The target is a cytidyltransferase-like domain-containing protein with this sequence: MFYKNVSLVTGGFDPIHSGHISYFSRAKDFSDFLVVGINTEEWLTRKKGQYFQSWKERAEIIRHLTMVDAVITVPDDDQGSACGAIAKCLEIADKVIFCNGGDRGKSNTPETDKYGENPRVQFEFGIGGDDKMNSSSWILKGYFDRQRKLLGI

The starting binder is a 123-residue nanobody: QVKLEESGGGSVQAGGSLRLSCAASGHTVNVLMAGWFRQVPGKEREGVARIYTRRGTTWYADSVRDRFTISQDNAKNTVYLQMNSLKLEDTAIYYCTLLGDEEGEYYHFKTVWGQGTQVTVSS

This is the structural model for those sequences.
Amino acid sequence: MFYKNVSLVTGGFDPIHSGHISYFSRAKDFSDFLVVGINTEEWLTRKKGQYFQSWKERAEIIRHLTMVDAVITVPDDDQGSACGAIAKCLEIADKVIFCNGGDRGKSNTPETDKYGENPRVQFEFGIGGDDKMNSSSWILKGYFDRQRKLLGI
Amino acid sequence: QVKLEESGGGSVQAGGSLRLSCAASGHTVNVLMAGWFRQVPGKEREGVARIYTRRGTTWYADSVRDRFTISQDNAKNTVYLQMNSLKLEDTAIYYCTLLGDEEGEYYHFKTVWGQGTQVTVSS
Repeated sequence: MFYKNVSLVTGGFDPIHSGHISYFSRAKDFSDFLVVGINTEEWLTRKKGQYFQSWKERAEIIRHLTMVDAVITVPDDDQGSACGAIAKCLEIADKVIFCNGGDRGKSNTPETDKYGENPRVQFEFGIGGDDKMNSSSWILKGYFDRQRKLLGI
Repeated sequence: QVKLEESGGGSVQAGGSLRLSCAASGHTVNVLMAGWFRQVPGKEREGVARIYTRRGTTWYADSVRDRFTISQDNAKNTVYLQMNSLKLEDTAIYYCTLLGDEEGEYYHFKTVWGQGTQVTVSS
């Protein structure tokens, strides 16, 4: 394989914020090569009703962060899982260290169902402190609320 | 399609030098990493050297550190492996490889391998 260990983080990152930077930096500490899997516009639309920035815009921003070594698309599946991103990383590394944020559970996820017994996949939890998945949504909601006041809607 | 063409292999006496070249042609959106692997027949393929193209950072296997140097010429889409102080155990088929994005709406890993070039070191 190209790498002994690869760290993987996944998410919408729409928009990216400082909590994501902490998350990426902590994930990088597990390996010499950090992959960021970015969910599609379709995944965001299904999960949140719409997307804010295109996949390409999010990828261009994220791939220029100092701790990020590669960016990939998370293949969209029926469960909205990261399993496709893990599979892509297994093609290039002996071991994939899948890093979960502080709000992800340790069991009963599609990823643990598929890879929980796989010796080439290591799960890490609580990465990046108490950074919630909804932080991007809270940023956007705050913006919408300010715009509604500004426009008198 | 991306194609890789290796050159510069051959026979050399121990202590000698060779320079391998790997030229990429075809359409690629973004090259993330280029590298060299080698394989002795009947053994597993092993990594030799890598360059992470955006940052220019390098990695070397312990067996070649301080003897081999990987470099890139982005204007020519070419990666080089300078192999100095060659030893008998460096005899192998050397494969150029490239990890990058495939062209399209969404990025995913695309791995490309060269055909391989023989390096033979004799005493």

Residues are numbered sequentially along each chain, without an antibody numbering scheme. All structures and binding outcomes here are computed, and none has been measured.

The site has three parts. The target's N-terminal Phe2 rests against side chains from the binder's framework and all three CDR loops. Target strand residues Val35 and Ala70 to Thr73, with helical Trp55, Lys88 and Ile92, form a largely nonpolar surface under CDR3. The target stretch from Arg63 to Asp69 offers polar groups to CDR2. The starting binder is the first working design.

## Candidate 1

Tyr52 to Trp alters a CDR2 residue lying against target Tyr3 and Phe33, and Leu99 to Phe alters a CDR3 contact with target Ile92. Modeling suggests that the binder loses affinity. No reliable pose emerges, and either larger side chain may crowd the interface.

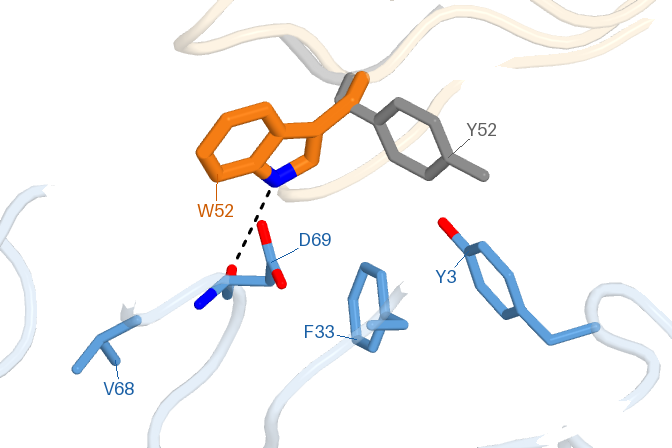
Tyr52 to Trp near target Tyr3, Phe33 and Asp69, with the old side chain gray, the new one orange and target residues blue. In every panel, a dashed line is a polar contact in that particular model; the text counts only contacts that most of the models share.

## Candidate 2

The changes are Arg54 to Asp, Tyr106 to Ile and Tyr107 to Ser. Arg54 hydrogen-bonds to the backbone of target Arg63 and Val68. Both CDR3 tyrosines touch target Trp55 and Thr73, with Tyr107 bonding backbone to backbone with Thr73. The complex is predicted to weaken, and its geometry is uncertain. Aspartate cannot donate arginine's hydrogen bonds, and smaller side chains may leave Trp55 uncovered.

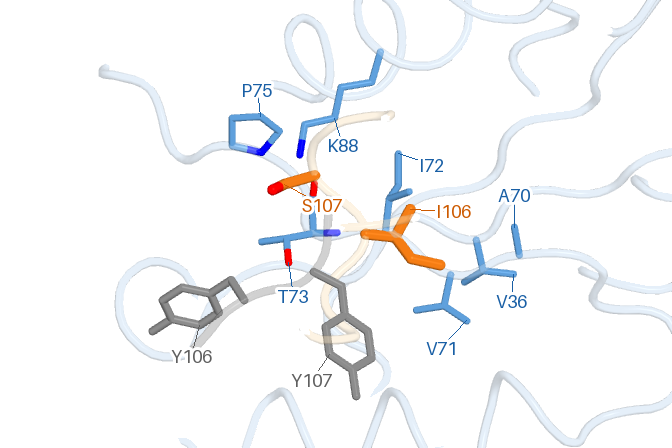
Tyr107 to Ser and Tyr106 to Ile, overlaid on the earlier pose near target Val71, Ile72 and Thr73.

## Candidate 3

Tyr107 to Leu accompanies Phe109 to Gln, whose original ring sits among target Val35, Ala70, Ile72, Lys88 and Ile92. This binder is expected to engage the target less tightly than the working design. It has no dependable pose; a polar amide probably suits that greasy pocket poorly, though Leu107 may also contribute.

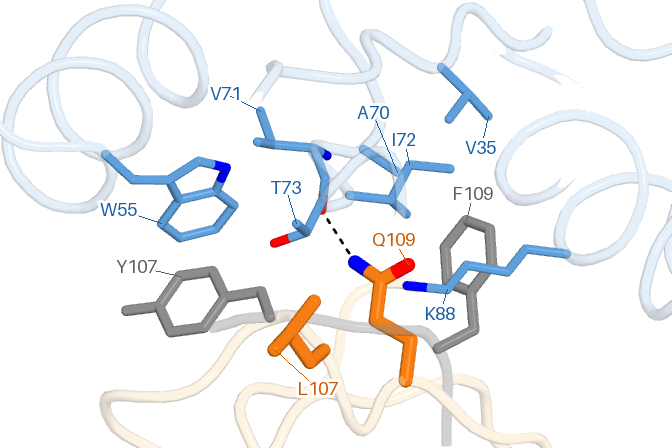
Phe109 to Gln and Tyr107 to Leu near target Val35, Trp55 and Ile72.

## Candidate 4

Arg50 to Tyr replaces a CDR2 residue that touches target Phe2 and bonds to its backbone, while Phe109 to Met replaces the pocket ring. In silico, the pair should lower affinity. The binder's placement is unresolved. Tyrosine may miss the backbone bond, and flexible methionine may fill the pocket less well.

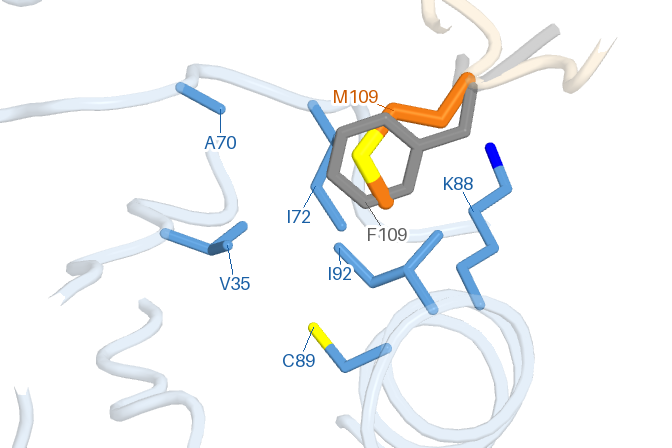
Phe109 to Met among target Val35, Ile72 and Ile92.

## Candidate 5

Arg54 to Tyr, Thr97 to Tyr and Tyr107 to Leu alter contacts with the target's Arg63 and Val68 backbone, Phe2 and Trp55, respectively. Compared with the working design, the binder shows a predicted loss of affinity. Without a trustworthy pose the cause is open, although Leu107 is shared with candidate 3.

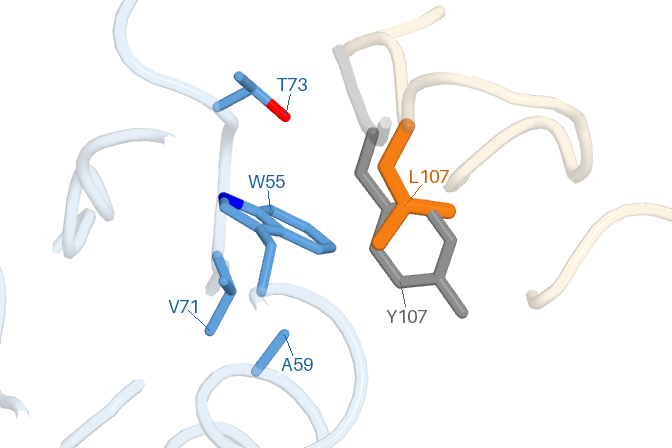
Tyr107 to Leu near target Trp55, Val71 and Thr73.

## Candidate 6

Arg54 to Lys is made alone, where arginine bonds to the target backbone but sits near like-charged target Arg63. Modeling suggests a gain in affinity, and this becomes the working design. Lys54 bonds to the backbone of target Arg63, Leu65 and Val68. Binder Arg55 gives up its bonds to the latter two and approaches target Lys28. The compact ammonium group probably fits this cluster of carbonyls better.

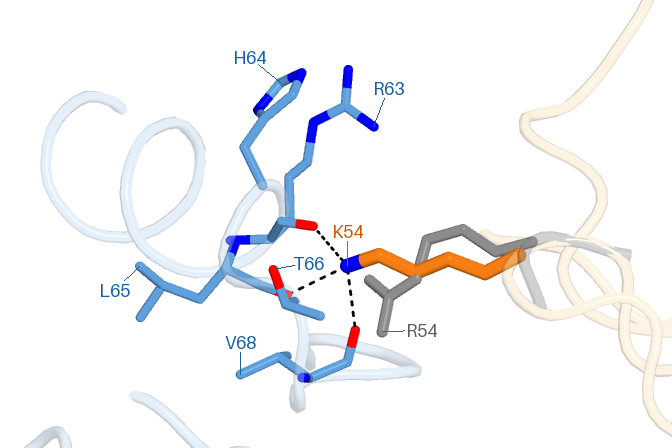
Arg54 to Lys near target Arg63, Leu65 and Val68, with the old binder overlaid on the new pose.

## Candidate 7

Arg55 to His replaces the positive CDR2 charge now near target Lys28. Owing to this change, the modeled complex weakens. His55 bonds to the backbone of target Thr66, but this shorter, mostly neutral residue may be a poorer partner for target Asp69, which paired with Arg55 in the starting design.

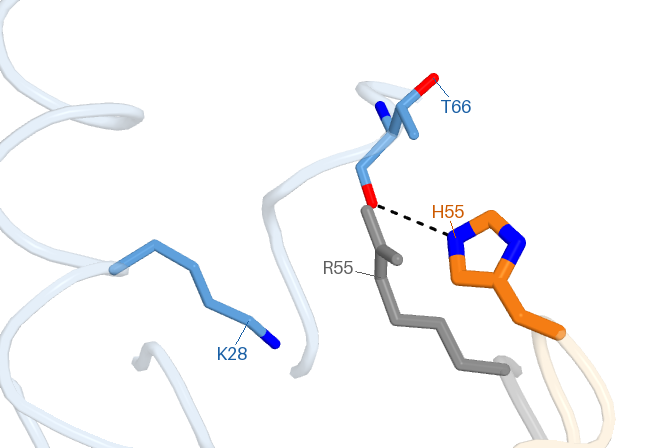
Arg55 to His near target Lys28 and Thr66.

## Candidate 8

His108 to Thr alters a CDR3 residue that only grazes target Lys88. The binder is predicted to hold about as tightly as the working design, and the change is not kept. Thr108 brushes target Ile72 and Lys88, suggesting a peripheral position.

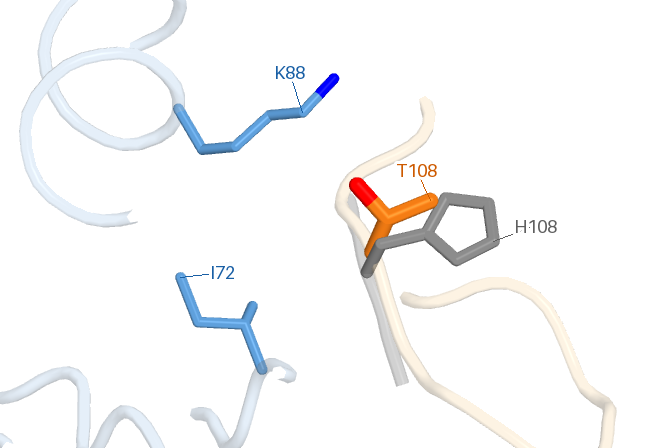
His108 to Thr beside target Ile72 and Lys88.

## Candidate 9

Met33 to Leu, in CDR1 against target Phe2 and Tyr3, accompanies His108 to Lys beside target Lys88. In silico, these changes should lower affinity. No clear pose results. Branched leucine may fit the rings poorly, or the added charge may repel Lys88.

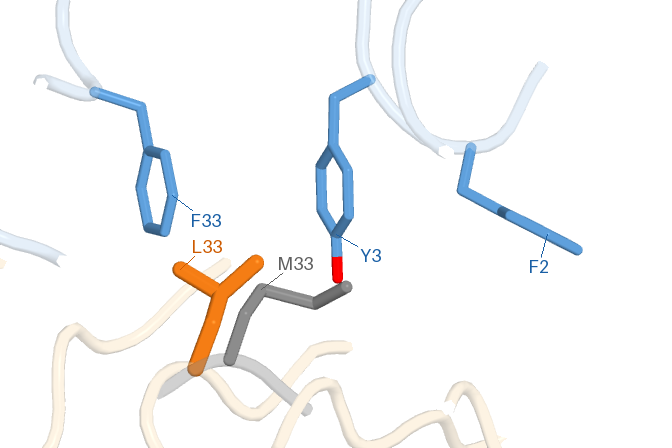
Met33 to Leu near target Phe2, Tyr3 and Phe33.

## Candidate 10

Arg50 to Gly removes the side chain bonded to the target Phe2 backbone, and Phe109 to Tyr adds a hydroxyl to the pocket ring. Relative to the working design, the computed loss of affinity is large. The pose is undetermined; a cavity beside Phe2 and a buried hydroxyl are both plausible costs.

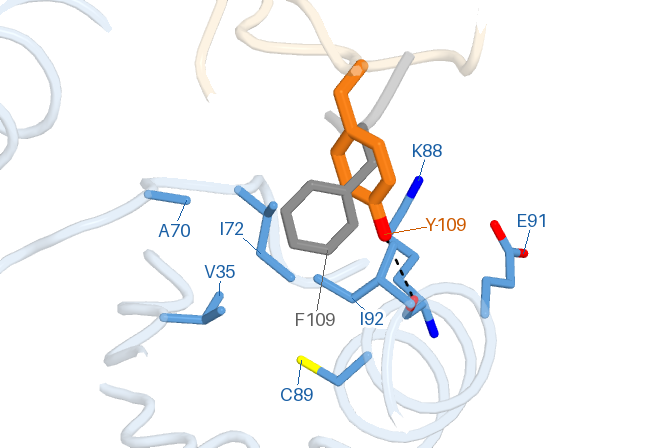
Phe109 to Tyr among target Val35, Ile72, Cys89 and Ile92.

## Candidate 11

The changes are Asn30 to Ile, Tyr52 to Asn and Tyr106 to Glu. Asn30 in CDR1 skims target Arg63, Tyr52 meets target Tyr3, and Tyr106 covers target Trp55 and Thr73. Modeling suggests that affinity is retained, and the working design stands. Ile30 rests on Arg63, Asn52 bonds to target Asp69, and Glu106 still touches Thr73. These gains may offset lost contacts with target Phe2, Tyr3 and Trp55.

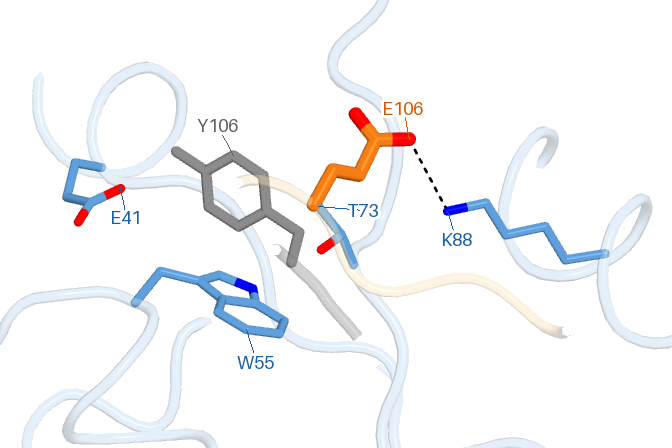
Tyr106 to Glu near target Trp55, Thr73 and Lys88.

## Candidate 12

Tyr52 to Asn now appears alone, removing the ring against target Tyr3. The complex is predicted to stay about as stable as before, and the change is not adopted. Asn52 again bonds to target Asp69, so a polar contact apparently can substitute for the aromatic one.

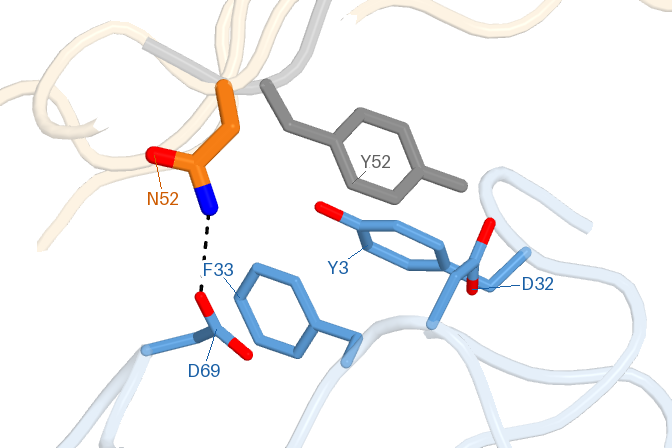
Tyr52 to Asn near target Tyr3, Phe33 and Asp69.

## Candidate 13

Tyr52 to His, Arg55 to Glu and Tyr107 to Arg alter residues near target Tyr3, Lys28, and Trp55 and Val71, respectively. This binder is expected to engage less tightly than the working design. It settles into no convincing pose. Glu55 may repel target Asp69, and Arg107 puts charge on a nonpolar surface.

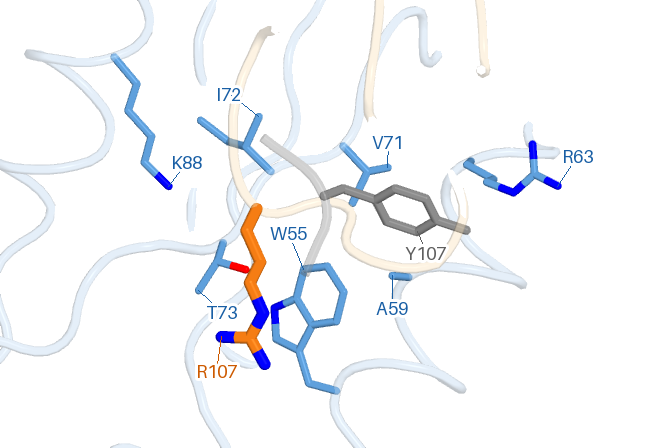
Tyr107 to Arg near target Trp55, Arg63 and Val71.

## Candidate 14

Tyr52 to Asp, beside target Tyr3, is paired with Phe109 to Ile in the pocket. In silico, the pair should reduce affinity. Asp52 sits near like-charged target Asp69, Ile109 reaches only target Ile72 and Ile92, and Lys54 loses its bonds to the target backbone. Repulsion and an underfilled pocket may both contribute.

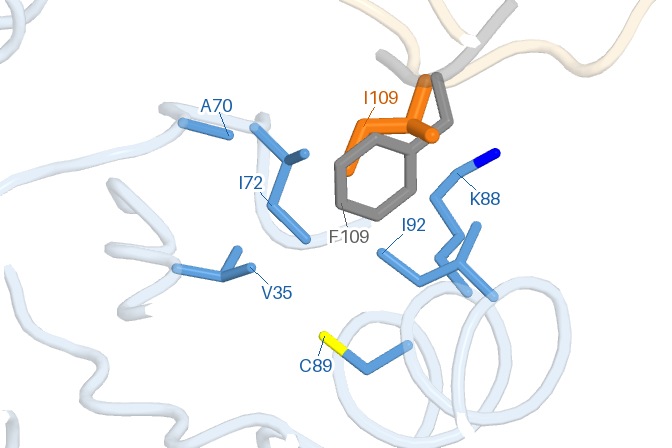
Phe109 to Ile among target Val35, Ile72 and Ile92.

## Candidate 15

Asp101 to Val alters a CDR3 residue with no steady target contact, and Tyr106 to Glu removes the ring on target Trp55 and Thr73. Against the working design, the binder shows a large predicted gain in affinity, and both changes are kept.

Val101 lightly meets target Ala70 and Val71, Glu106 retains Thr73, and binder Glu103 forms a salt bridge with target Arg63, although Lys54 loses some backbone bonds. Removing a charge beside nonpolar residues may help. Glu106 also appeared in the neutral candidate 11, which hints at a role for Val101, but neither change is isolated.

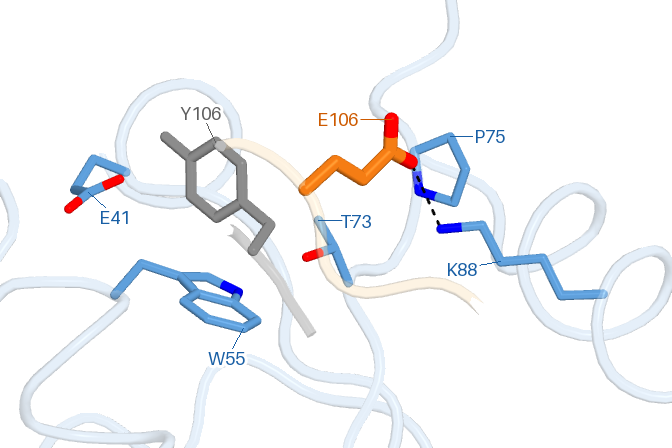
Tyr106 to Glu near target Trp55, Thr73 and Lys88.

## Candidate 16

The changes are Leu32 to Val, Leu99 to Phe and Phe109 to Ile. Leu32 in CDR1 touches target Phe33 and Ala70, Leu99 touches target Phe2, Tyr3 and Ile92, and Phe109 fills its pocket. Modeling suggests a large loss of affinity. No credible pose remains, perhaps because these nonpolar contacts depend on shape as well as hydrophobicity.

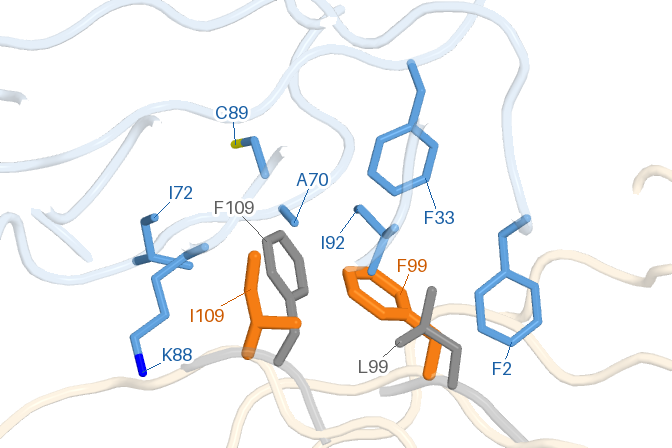
Phe109 to Ile and Leu99 to Phe near target Phe2, Ile72 and Ile92.

## Candidate 17

Val31 to Met, Tyr52 to Asn and Thr111 to Ala come together. Val31 in CDR1 has no steady target contact, Tyr52 meets target Tyr3 and the Phe2 backbone, and Thr111 in CDR3 touches Phe2. The modeled complex strengthens, and all three changes carry forward.

Met31 makes no lasting contact, Asn52 skims target Phe33 and Asp69, and framework Trp113 joins Ala111 against Phe2. The smaller alanine may let that ring settle, but other contacts are lost and the credit cannot be assigned.

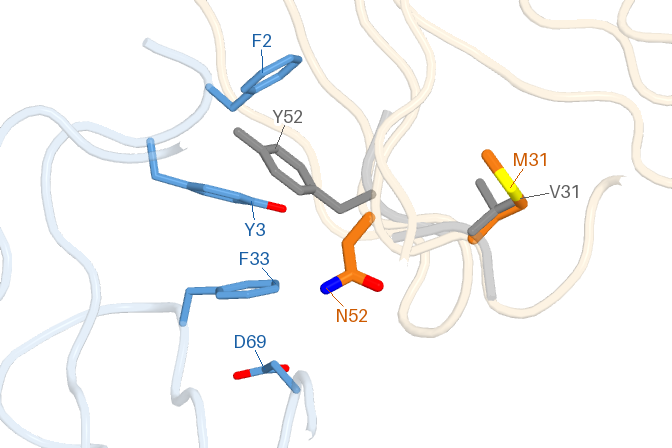
Tyr52 to Asn and Val31 to Met, with target Phe2, Tyr3, Phe33 and Asp69.

## Candidate 18

Ala34 to Met in CDR1 and Thr53 to Ile in CDR2 alter residues without steady target contacts. The binder is predicted to engage more tightly than the working design, and both changes are kept. Neither new residue contacts the target steadily, but Lys54 regains its bond to the target Val68 backbone and Arg55 bonds to that of target Met67. Better support of the loops is a possible, indirect explanation.

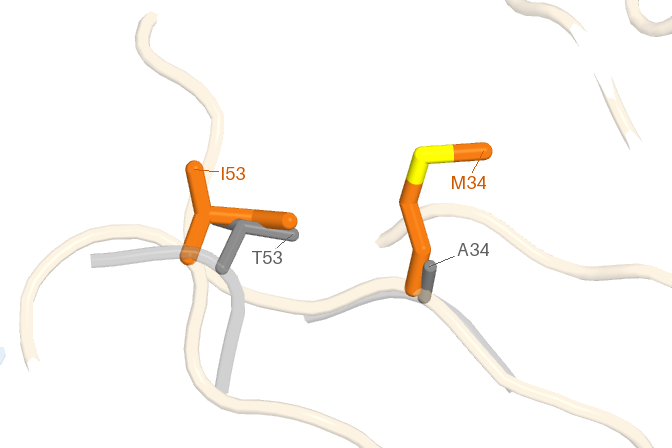
Ala34 to Met and Thr53 to Ile, with no target residue close enough to draw.

## Final design and target preferences

Candidate 18 is the best design overall: QVKLEESGGGSVQAGGSLRLSCAASGHTVNMLMMGWFRQVPGKEREGVARINIKRGTTWYADSVRDRFTISQDNAKNTVYLQMNSLKLEDTAIYYCTLLGVEEGEEYHFKAVWGQGTQVTVSS

It carries Met31, Met34, Asn52, Ile53, Lys54, Val101, Glu106 and Ala111. Its interface is modeled with confidence, and its predicted binding is far stronger than that of the starting binder.

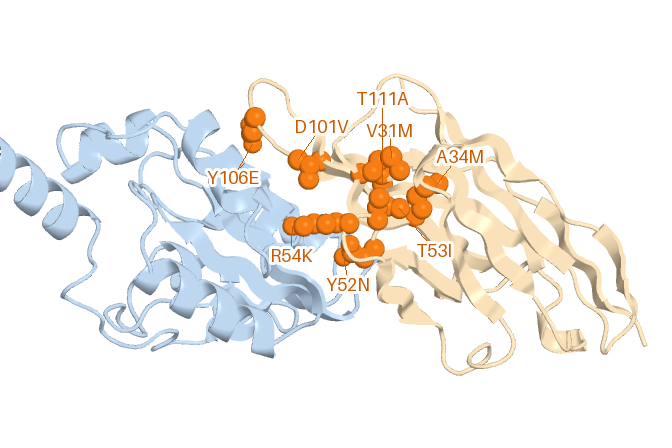
The final complex, with the target pale blue, the binder pale orange and side chains that differ from the start as orange spheres.

The predictions favor enclosing target Phe2 with binder Met33, Phe37, Thr97, Leu99, Ala111 and Trp113, while Arg50 bonds to its backbone. They also favor phenylalanine at binder position 109, in the pocket around target Ile72 and Ile92, and tyrosine at 107, against target Trp55. Every candidate replacing Arg50, Leu99, Tyr107 or Phe109 fares worse, though always with other changes present.

The polar edge appears to want lysine at binder position 54 for the target's backbone carbonyls and arginine at 55 for target Asp69. Binder Glu103 and Glu106 complement target Arg63 and Lys88, and uncharged valine at 101 accompanies the largest predicted gain. Position 52 accepts tyrosine or asparagine, and 108 tolerates threonine. The predictions argue against acidic residues at binder positions 52, 54 and 55, extra bulk near target Phe2, and smaller or more polar side chains in the pocket that holds binder Phe109.